A binder for this site on acyl carrier protein from Clostridia faces a mixed chemical problem: on a mostly helical surface, hydrophobic side chains that favor burial lie beside acidic ones that favor water or a polar partner.

Target sequence: MMFEKIVDKLSEYLKVDKSAITMDTNIRTDLGADSLTVVELLFALEQEYGITIPDDVVESLETVGSLVEYLEKVVK

Starting nanobody (VHH): EVQLVESGGGLVQAGGSLRLSCAASGFTVEYALTYWYRQAPGKEREWVAAITRPGITQYADSVKGRFTISRDNSKNTVYLQMNSLKPEDTAVYYCNVLTLDPDGNIVSYWGQGTQVTVSS

Structure prediction before any mutation:
Amino acid sequence: MMFEKIVDKLSEYLKVDKSAITMDTNIRTDLGADSLTVVELLFALEQEYGITIPDDVVESLETVGSLVEYLEKVVK
Amino acid sequence: EVQLVESGGGLVQAGGSLRLSCAASGFTVEYALTYWYRQAPGKEREWVAAITRPGITQYADSVKGRFTISRDNSKNTVYLQMNSLKPEDTAVYYCNVLTLDPDGNIVSYWGQGTQVTVSS
């Protein structure tokens, strides 16, 4: 559920093929996201779910799976 | 030098329309994330709208269906079309631009703001 939503956002923001994305996919190195793309993505998620993602979580974000797991913890 | 100049504010009656402009120099708006924010007297600054580098737009719930953000790359300008204005929309409107420096770090720039006043 959350994985599919995040994959949809990644495809929209980075114009990448959804079918190539897995929980192990690295957002920056595998999908080519720069720091500004990460901000764009996370801001969209913050607005959609009414949350604030701490800077230290943003800085440590590596894989799609880590983002999914974080959001599953904080989004009710 | 990076500069952001907002214009297009003014006094308008409720139900009216305004188009705000954020004219940029010193960088290319196509390669920047642009937000519109507003701040009413005695309130915290609130986000209104965003347009991303690939052109994806987002809006605060309070303005959805009434406001439209757009970008004209040939004029290096971002617009906020505001329709069906309400007195609650009265505020100073700011554009905020996020870019990357040569090291890949995010740099944020703000304009000076333009006043929008909506009378009943």

All structures and outcomes here are computed predictions, untested by experiment. Residues are numbered sequentially along each chain, without an antibody numbering scheme, and every replacement is in the binder.

At the start, the binder's Leu33 (CDR1) and Leu98 and Leu100 (CDR3) surround target Leu36, while its Tyr35 (CDR1) and framework Trp47 rest against target Phe43. In CDR2, Arg53 forms salt bridges with target Asp34 and Glu40.

## Positions 33 and 98

Q: What does Leu33Tyr + Leu98Asn do to the interaction with the target?

A: Nothing notable; the predicted interaction holds. Tyr33 keeps leucine's contacts with target Leu36 and Glu40 and adds Val39, while the polar Asn98 largely lets go of target Leu36. Gain and loss may cancel. The starting design remains the running best.

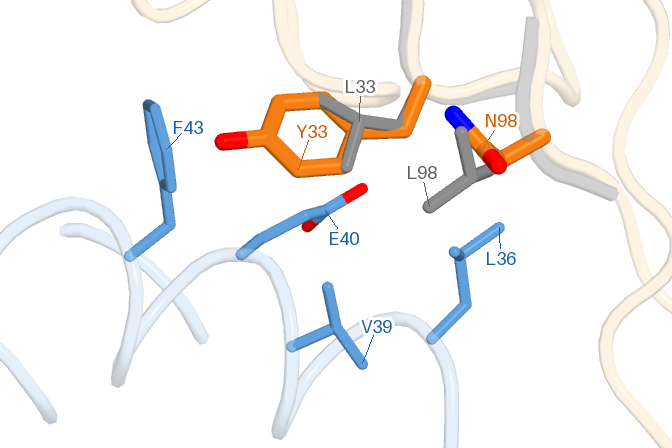
Leu33Tyr + Leu98Asn near target Leu36, Val39, Glu40 and Phe43, with old side chains gray, new ones orange and target residues blue. These views use one predicted model apiece and draw its polar contacts as dashes; only those that persist from model to model count as bonds in the text.

## Positions 32 and 106

Q: Does the Ala32Asn + Ile106Tyr variant retain less affinity than the running best?

A: Yes, it is predicted to retain far less. Ala32 in CDR1 only grazes target Leu36, whereas Ile106 in CDR3 lies against target Ser35 and Val39. Tyrosine may be too bulky there, but the variant cannot be placed reliably on the target, so the cause is uncertain. Neither replacement is kept.

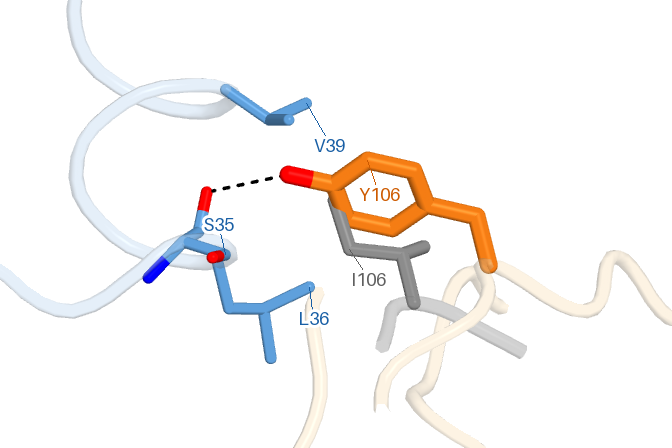
Ile106Tyr with target Ser35, Leu36 and Val39.

## Positions 56 and 100

Q: How would Ile56Tyr + Leu100Gln change the interaction?

A: It would be expected to weaken it. In CDR2, Tyr56 loses most of isoleucine's packing against target Glu12 and Tyr13. Gln100 adds hydrogen bonds to the backbone of target Ser35 and Leu36, but binder Leu98 slips from Leu36. The new bonds apparently do not repay the lost packing, and both replacements are dropped.

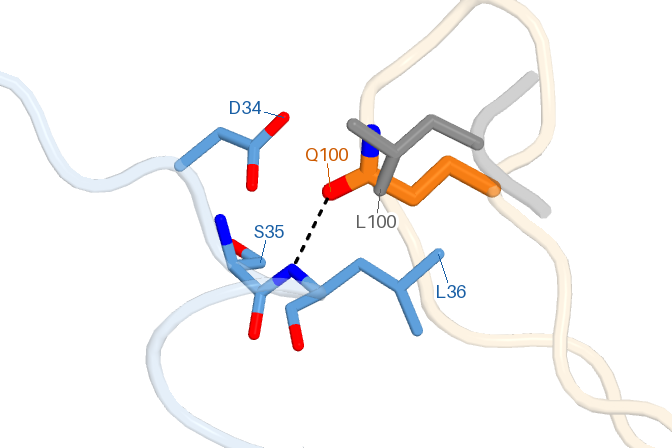
Leu100Gln with target Asp34, Ser35 and Leu36.

## Positions 31 and 53

Q: What does Tyr31Ser + Arg53Tyr do to the interaction?

A: It loosens the modelled interaction and is discarded. Position 31 in CDR1 hardly reaches the target either way. Besides its salt bridges, Arg53 touches target Leu36 and hydrogen-bonds to Thr37 and Glu40; Tyr53 merely brushes Glu40. Losing this polar network with nothing in its place is the likely cost.

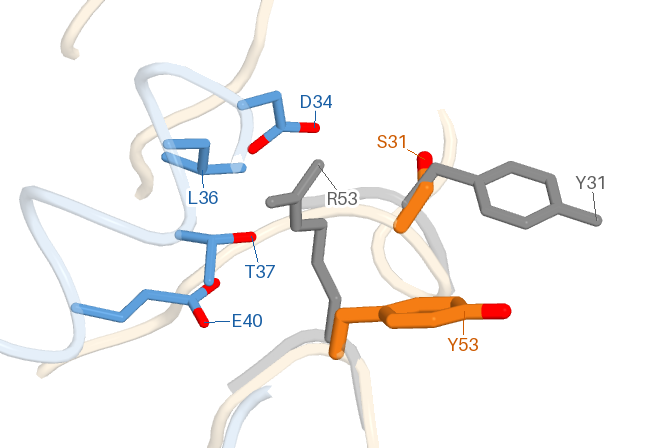
Tyr31Ser + Arg53Tyr with target Asp34, Leu36, Thr37 and Glu40.

## Positions 99 and 106

Q: Does the Thr99Ile + Ile106Val variant retain less affinity than the running best?

A: No, it is predicted to hold more. In CDR3, the smaller Val106 stays on target Ser35 and trades Val39 for Leu36. Ile99, like threonine before it, only skims target Leu36, so any contribution may come through the loop's shape. The two effects cannot be separated, and both replacements enter the running best.

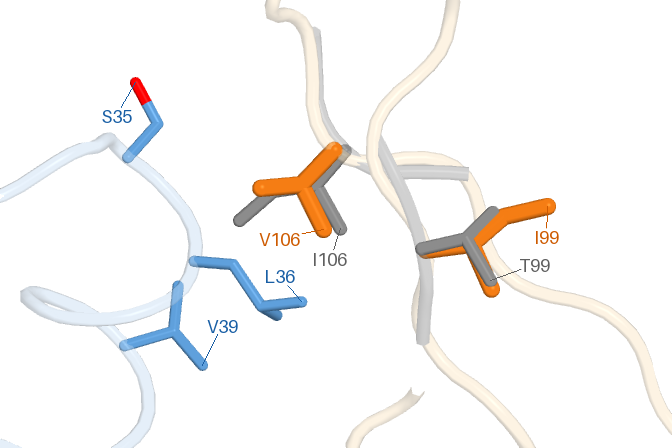
Thr99Ile + Ile106Val with target Ser35, Leu36 and Val39.

## Positions 52 and 54

Q: How would Thr52Glu + Pro54Ile change the interaction?

A: It would strengthen the computed interaction, and both CDR2 replacements carry forward. Glu52 keeps threonine's contact with target Glu40 and adds packing and a hydrogen bond to Tyr13. Ile54 also leans on that ring, whereas proline scarcely meets the target. Engaging Tyr13 from two positions seems to outweigh placing Glu52's negative charge near target Glu40.

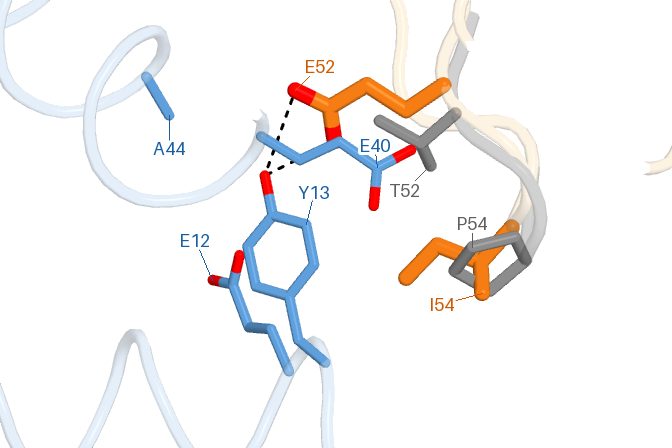
Thr52Glu + Pro54Ile with target Glu12, Tyr13, Glu40 and Ala44.

## Positions 54 and 104

Q: What does Ile54Trp + Gly104Tyr do to the interaction?

A: It greatly loosens the predicted interaction. Trp54 gives up isoleucine's packing on target Tyr13 for glancing contacts, and Tyr104 in CDR3 remains at the fringe of target Ser35. The indole may not fit, or the loop may need glycine's flexibility. The running best stands.

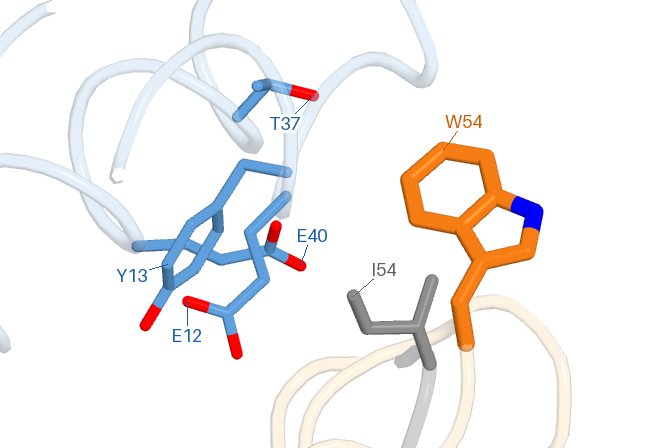
Ile54Trp with target Glu12, Tyr13, Thr37 and Glu40.

## Positions 35 and 100

Q: Does the Tyr35Ser + Leu100Gln variant retain less affinity than the running best?

A: Yes, its predicted affinity is lower, and it is set aside. Serine at binder position 35 no longer reaches target Phe43, although binder Ala50 now does. Gln100 again bonds to the target backbone, but both it and binder Leu33 lose their packing against target Leu36. Poorer hydrophobic cover is a plausible cause.

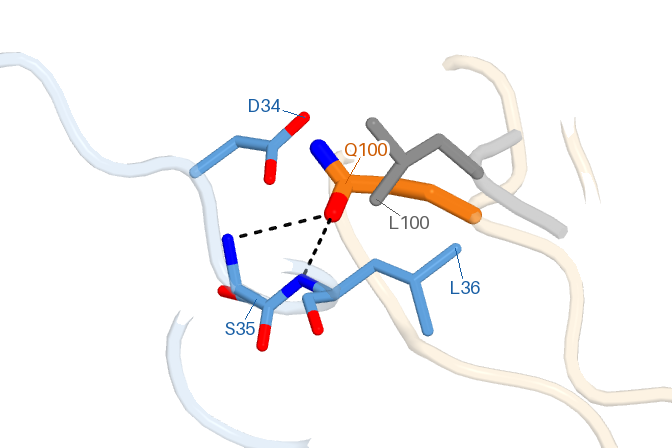
Leu100Gln beside target Asp34, Ser35 and Leu36.

## Positions 99 and 100

Q: How would Ile99Gln + Leu100Phe change the interaction?

A: It would be expected to weaken it sharply. Phe100 adds target Ser35 to leucine's contacts with Asp34 and Leu36, position 99 stays peripheral, and binder Leu33 leaves target Leu36. These small shifts do not explain so large a drop. Neither replacement is kept.

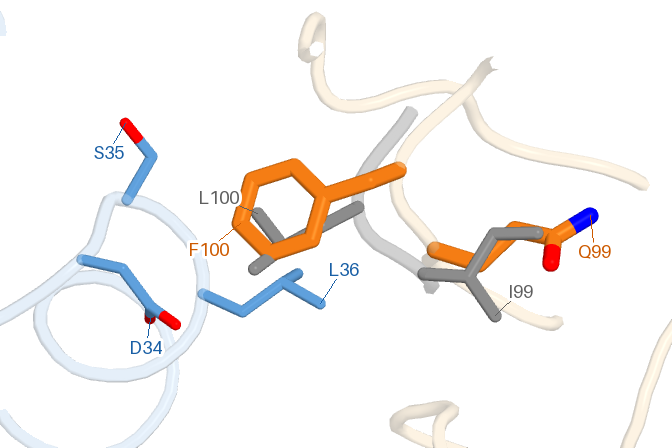
Ile99Gln + Leu100Phe with target Asp34, Ser35 and Leu36.

## Positions 50 and 98

Q: What does Ala50Val + Leu98Phe do to the interaction?

A: It loosens the modelled interaction. Val50 in CDR2 turns alanine's faint contact with target Phe43 into packing. Leu98 by now only grazes target Leu36 and Val39, and Phe98 grazes just Leu36. The contacts offer no clear cause, though the added bulk may crowd the binder itself. The running best is unchanged.

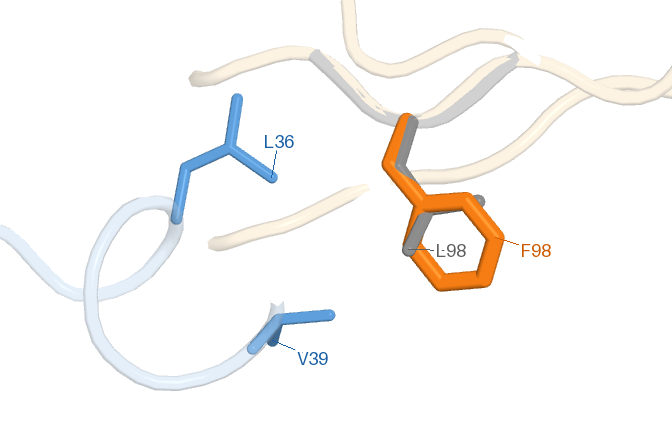
Leu98Phe with target Leu36 and Val39.

## Positions 98 and 100

Q: Does the Leu98Ile + Leu100Tyr variant retain less affinity than the running best?

A: Yes, far less by prediction, and it is discarded. Ile98 stays marginal, while Tyr100 gains hydrogen bonds to target Asp34 and the backbone of Ser35 and Leu36, and binder Gln58 bonds to target Tyr13. However, binder Leu33 comes off target Leu36, and Val106 off target Ser35. As with phenylalanine, a ring at 100 may displace its neighbors.

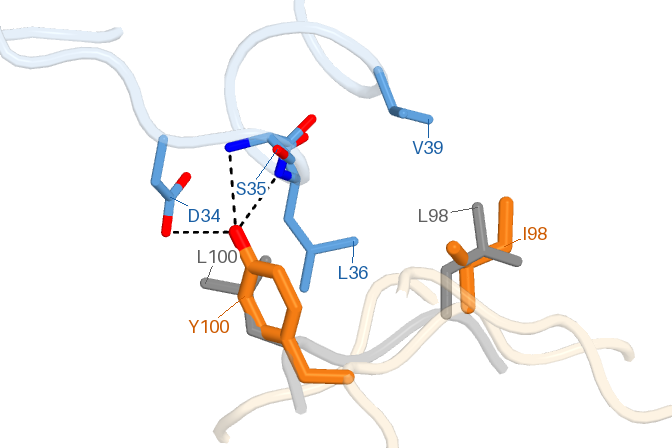
Leu98Ile + Leu100Tyr with target Asp34, Ser35, Leu36 and Val39.

## Positions 52 and 53

Q: How would Glu52Asp + Arg53Ser change the interaction?

A: It likely wouldn't change the predicted strength. Asp52 reproduces glutamate's contacts. Ser53 gives up both salt bridges but still hydrogen-bonds to target Glu40, and packing shifts elsewhere, with binder Ala50 gaining target Phe43 and Leu33 losing target Leu36. In this setting, a small polar partner for Glu40 may suffice. The running best keeps Glu52 and Arg53.

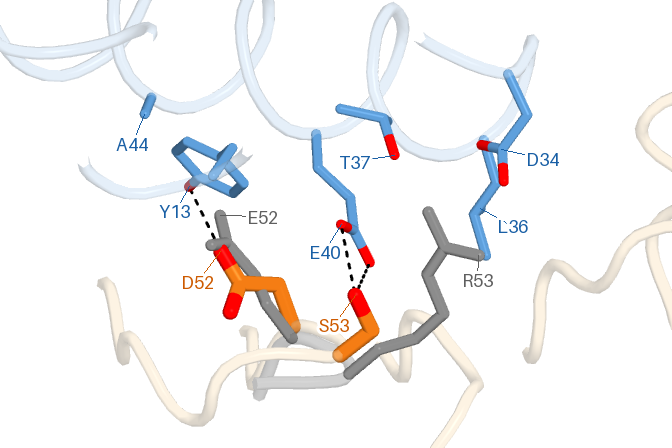
Glu52Asp + Arg53Ser with target Tyr13, Asp34, Thr37 and Glu40.

## Positions 52 and 99

Q: What does Glu52Asn + Ile99Leu do to the interaction?

A: Little; the computed interaction holds. Neutral Asn52 hydrogen-bonds to target Glu40 instead of Tyr13, removing the close pair of negative charges, but binder Arg53 loses its salt bridge and backbone hydrogen bond with Glu40. These changes may offset each other, while Leu99 remains peripheral. Neither replacement is adopted.

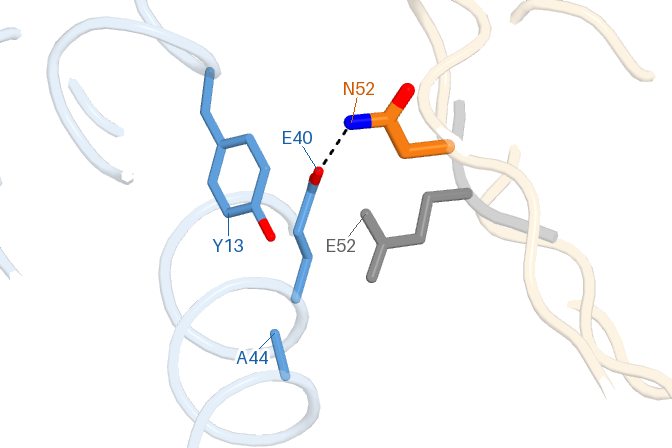
Glu52Asn with target Tyr13, Glu40 and Ala44.

## Positions 56 and 58

Q: Does the Ile56Ser + Gln58Phe variant retain less affinity than the running best?

A: No, it is predicted to hold more, and it becomes the running best. In CDR2, Gln58 rests only on target Ala44, whereas Phe58 spans Phe43, Ala44 and Gln47. Ser56 mostly releases target Tyr13, but binder Ala50 gains target Phe43, and Glu52's charge is no longer close to target Glu40. The ring's broad cover of the helix probably helps, though it is not tested alone.

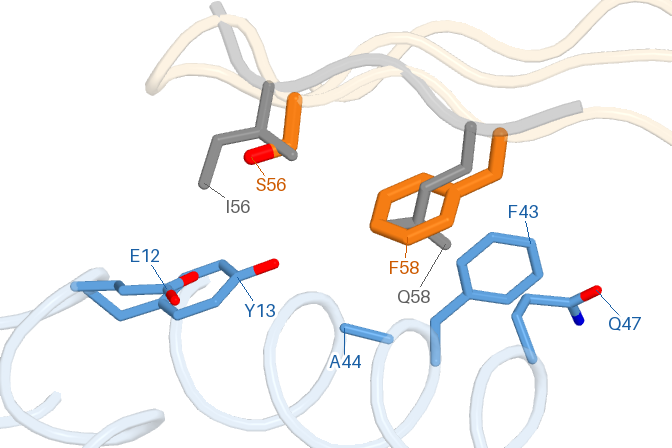
Ile56Ser + Gln58Phe with target Tyr13, Phe43, Ala44 and Gln47.

## Positions 52 and 106

Q: How would Glu52Lys + Val106Arg change the interaction?

A: It would be expected to weaken it severely, and it is dropped. Positive charges might seem to suit an acidic target, but Glu52 fits against target Tyr13, and Val106 against target Ser35 and Leu36. Long cationic side chains may disrupt either fit. No dependable binding arrangement emerges to show which.

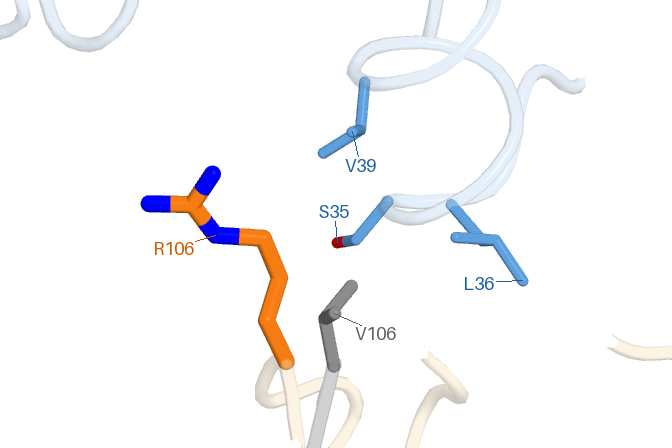
Val106Arg, with the variant laid onto the earlier design's pose, near target Ser35, Leu36 and Val39.

## Positions 33 and 35

Q: What does Leu33Tyr + Tyr35Leu do to the interaction?

A: It loosens the predicted interaction. Tyr33 extends its reach to target Val39 and Phe43, but binder Leu35 and Ala50 lose their hold on Phe43. Since Tyr33 is tolerated in an earlier pair and both variants lacking Tyr35 fare worse, losing that ring is the likelier cause. The running best stands.

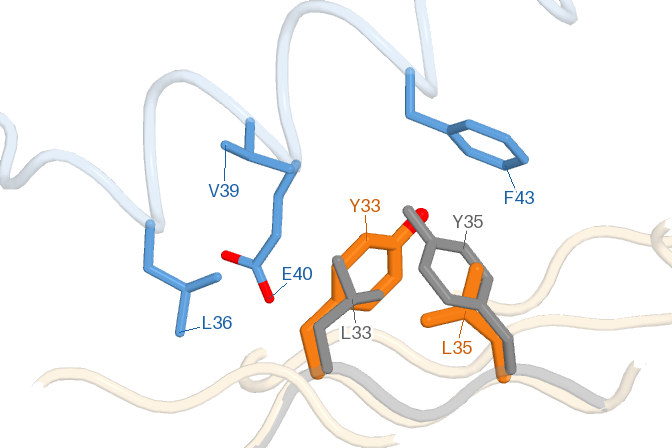
Leu33Tyr + Tyr35Leu with target Leu36, Val39, Glu40 and Phe43.

## Positions 54 and 58

Q: Does the Ile54Leu + Phe58Ser variant retain less affinity than the running best?

A: Yes, its modelled affinity is far lower. Leu54 loses target Tyr13, suggesting that branching matters as well as hydrophobicity, and Ser58 keeps only a trace of phenylalanine's contacts. Binder Ala50 and Arg53 also lose some packing, and Glu52's charge again nears target Glu40. Loosening the hold on both target aromatic rings probably explains the drop. Neither replacement is kept.

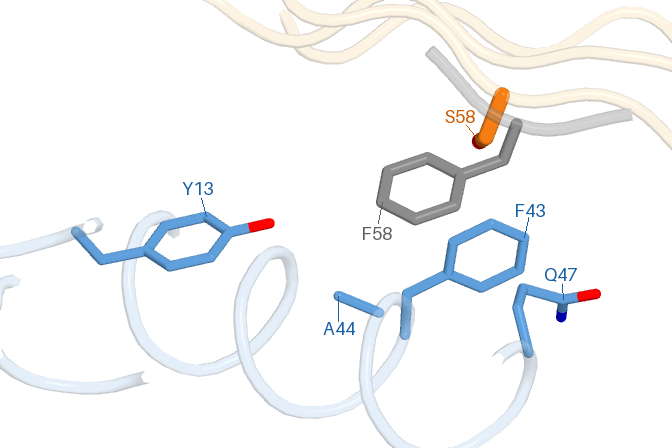
Phe58Ser with target Tyr13, Phe43, Ala44 and Gln47.

## What the target wants

The overall best design carries Thr52Glu + Pro54Ile + Ile56Ser + Gln58Phe + Thr99Ile + Ile106Val. It is predicted to bind far better than the start, with a confidently modelled interface.

Final sequence: EVQLVESGGGLVQAGGSLRLSCAASGFTVEYALTYWYRQAPGKEREWVAAIERIGSTFYADSVKGRFTISRDNSKNTVYLQMNSLKPEDTAVYYCNVLILDPDGNVVSYWGQGTQVTVSS

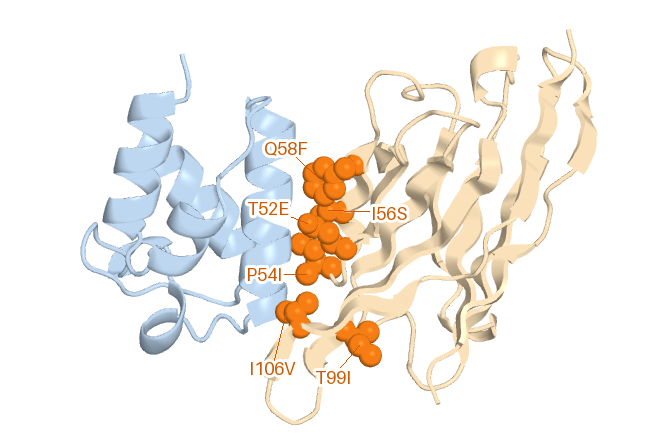
The whole final complex, with the target pale blue, the binder pale orange and side chains that differ from the start as orange spheres.

The predictions favor aromatic cover around target Phe43, supplied by binder Tyr35, Trp47 and Phe58, with a small Ala50 alongside. Around target Leu36 they favor aliphatic side chains: binder Leu33, Leu100 and Val106. Target Tyr13 is well served by packing from binder Ile54 and a hydrogen bond from Glu52. Target Glu40 appears to want a hydrogen-bonding partner at binder position 53, where arginine also reaches target Asp34, although serine paired with Asp52 does about as well.

Because the replacements come in pairs, the cautions are inferences. The predictions disfavor rings at binder positions 53 and 100, tryptophan at 54, large side chains at 106, and removal of the aromatics at 35 and 58. They also disfavor extra hydrogen bonds from position 100 when these come at the expense of hydrophobic packing.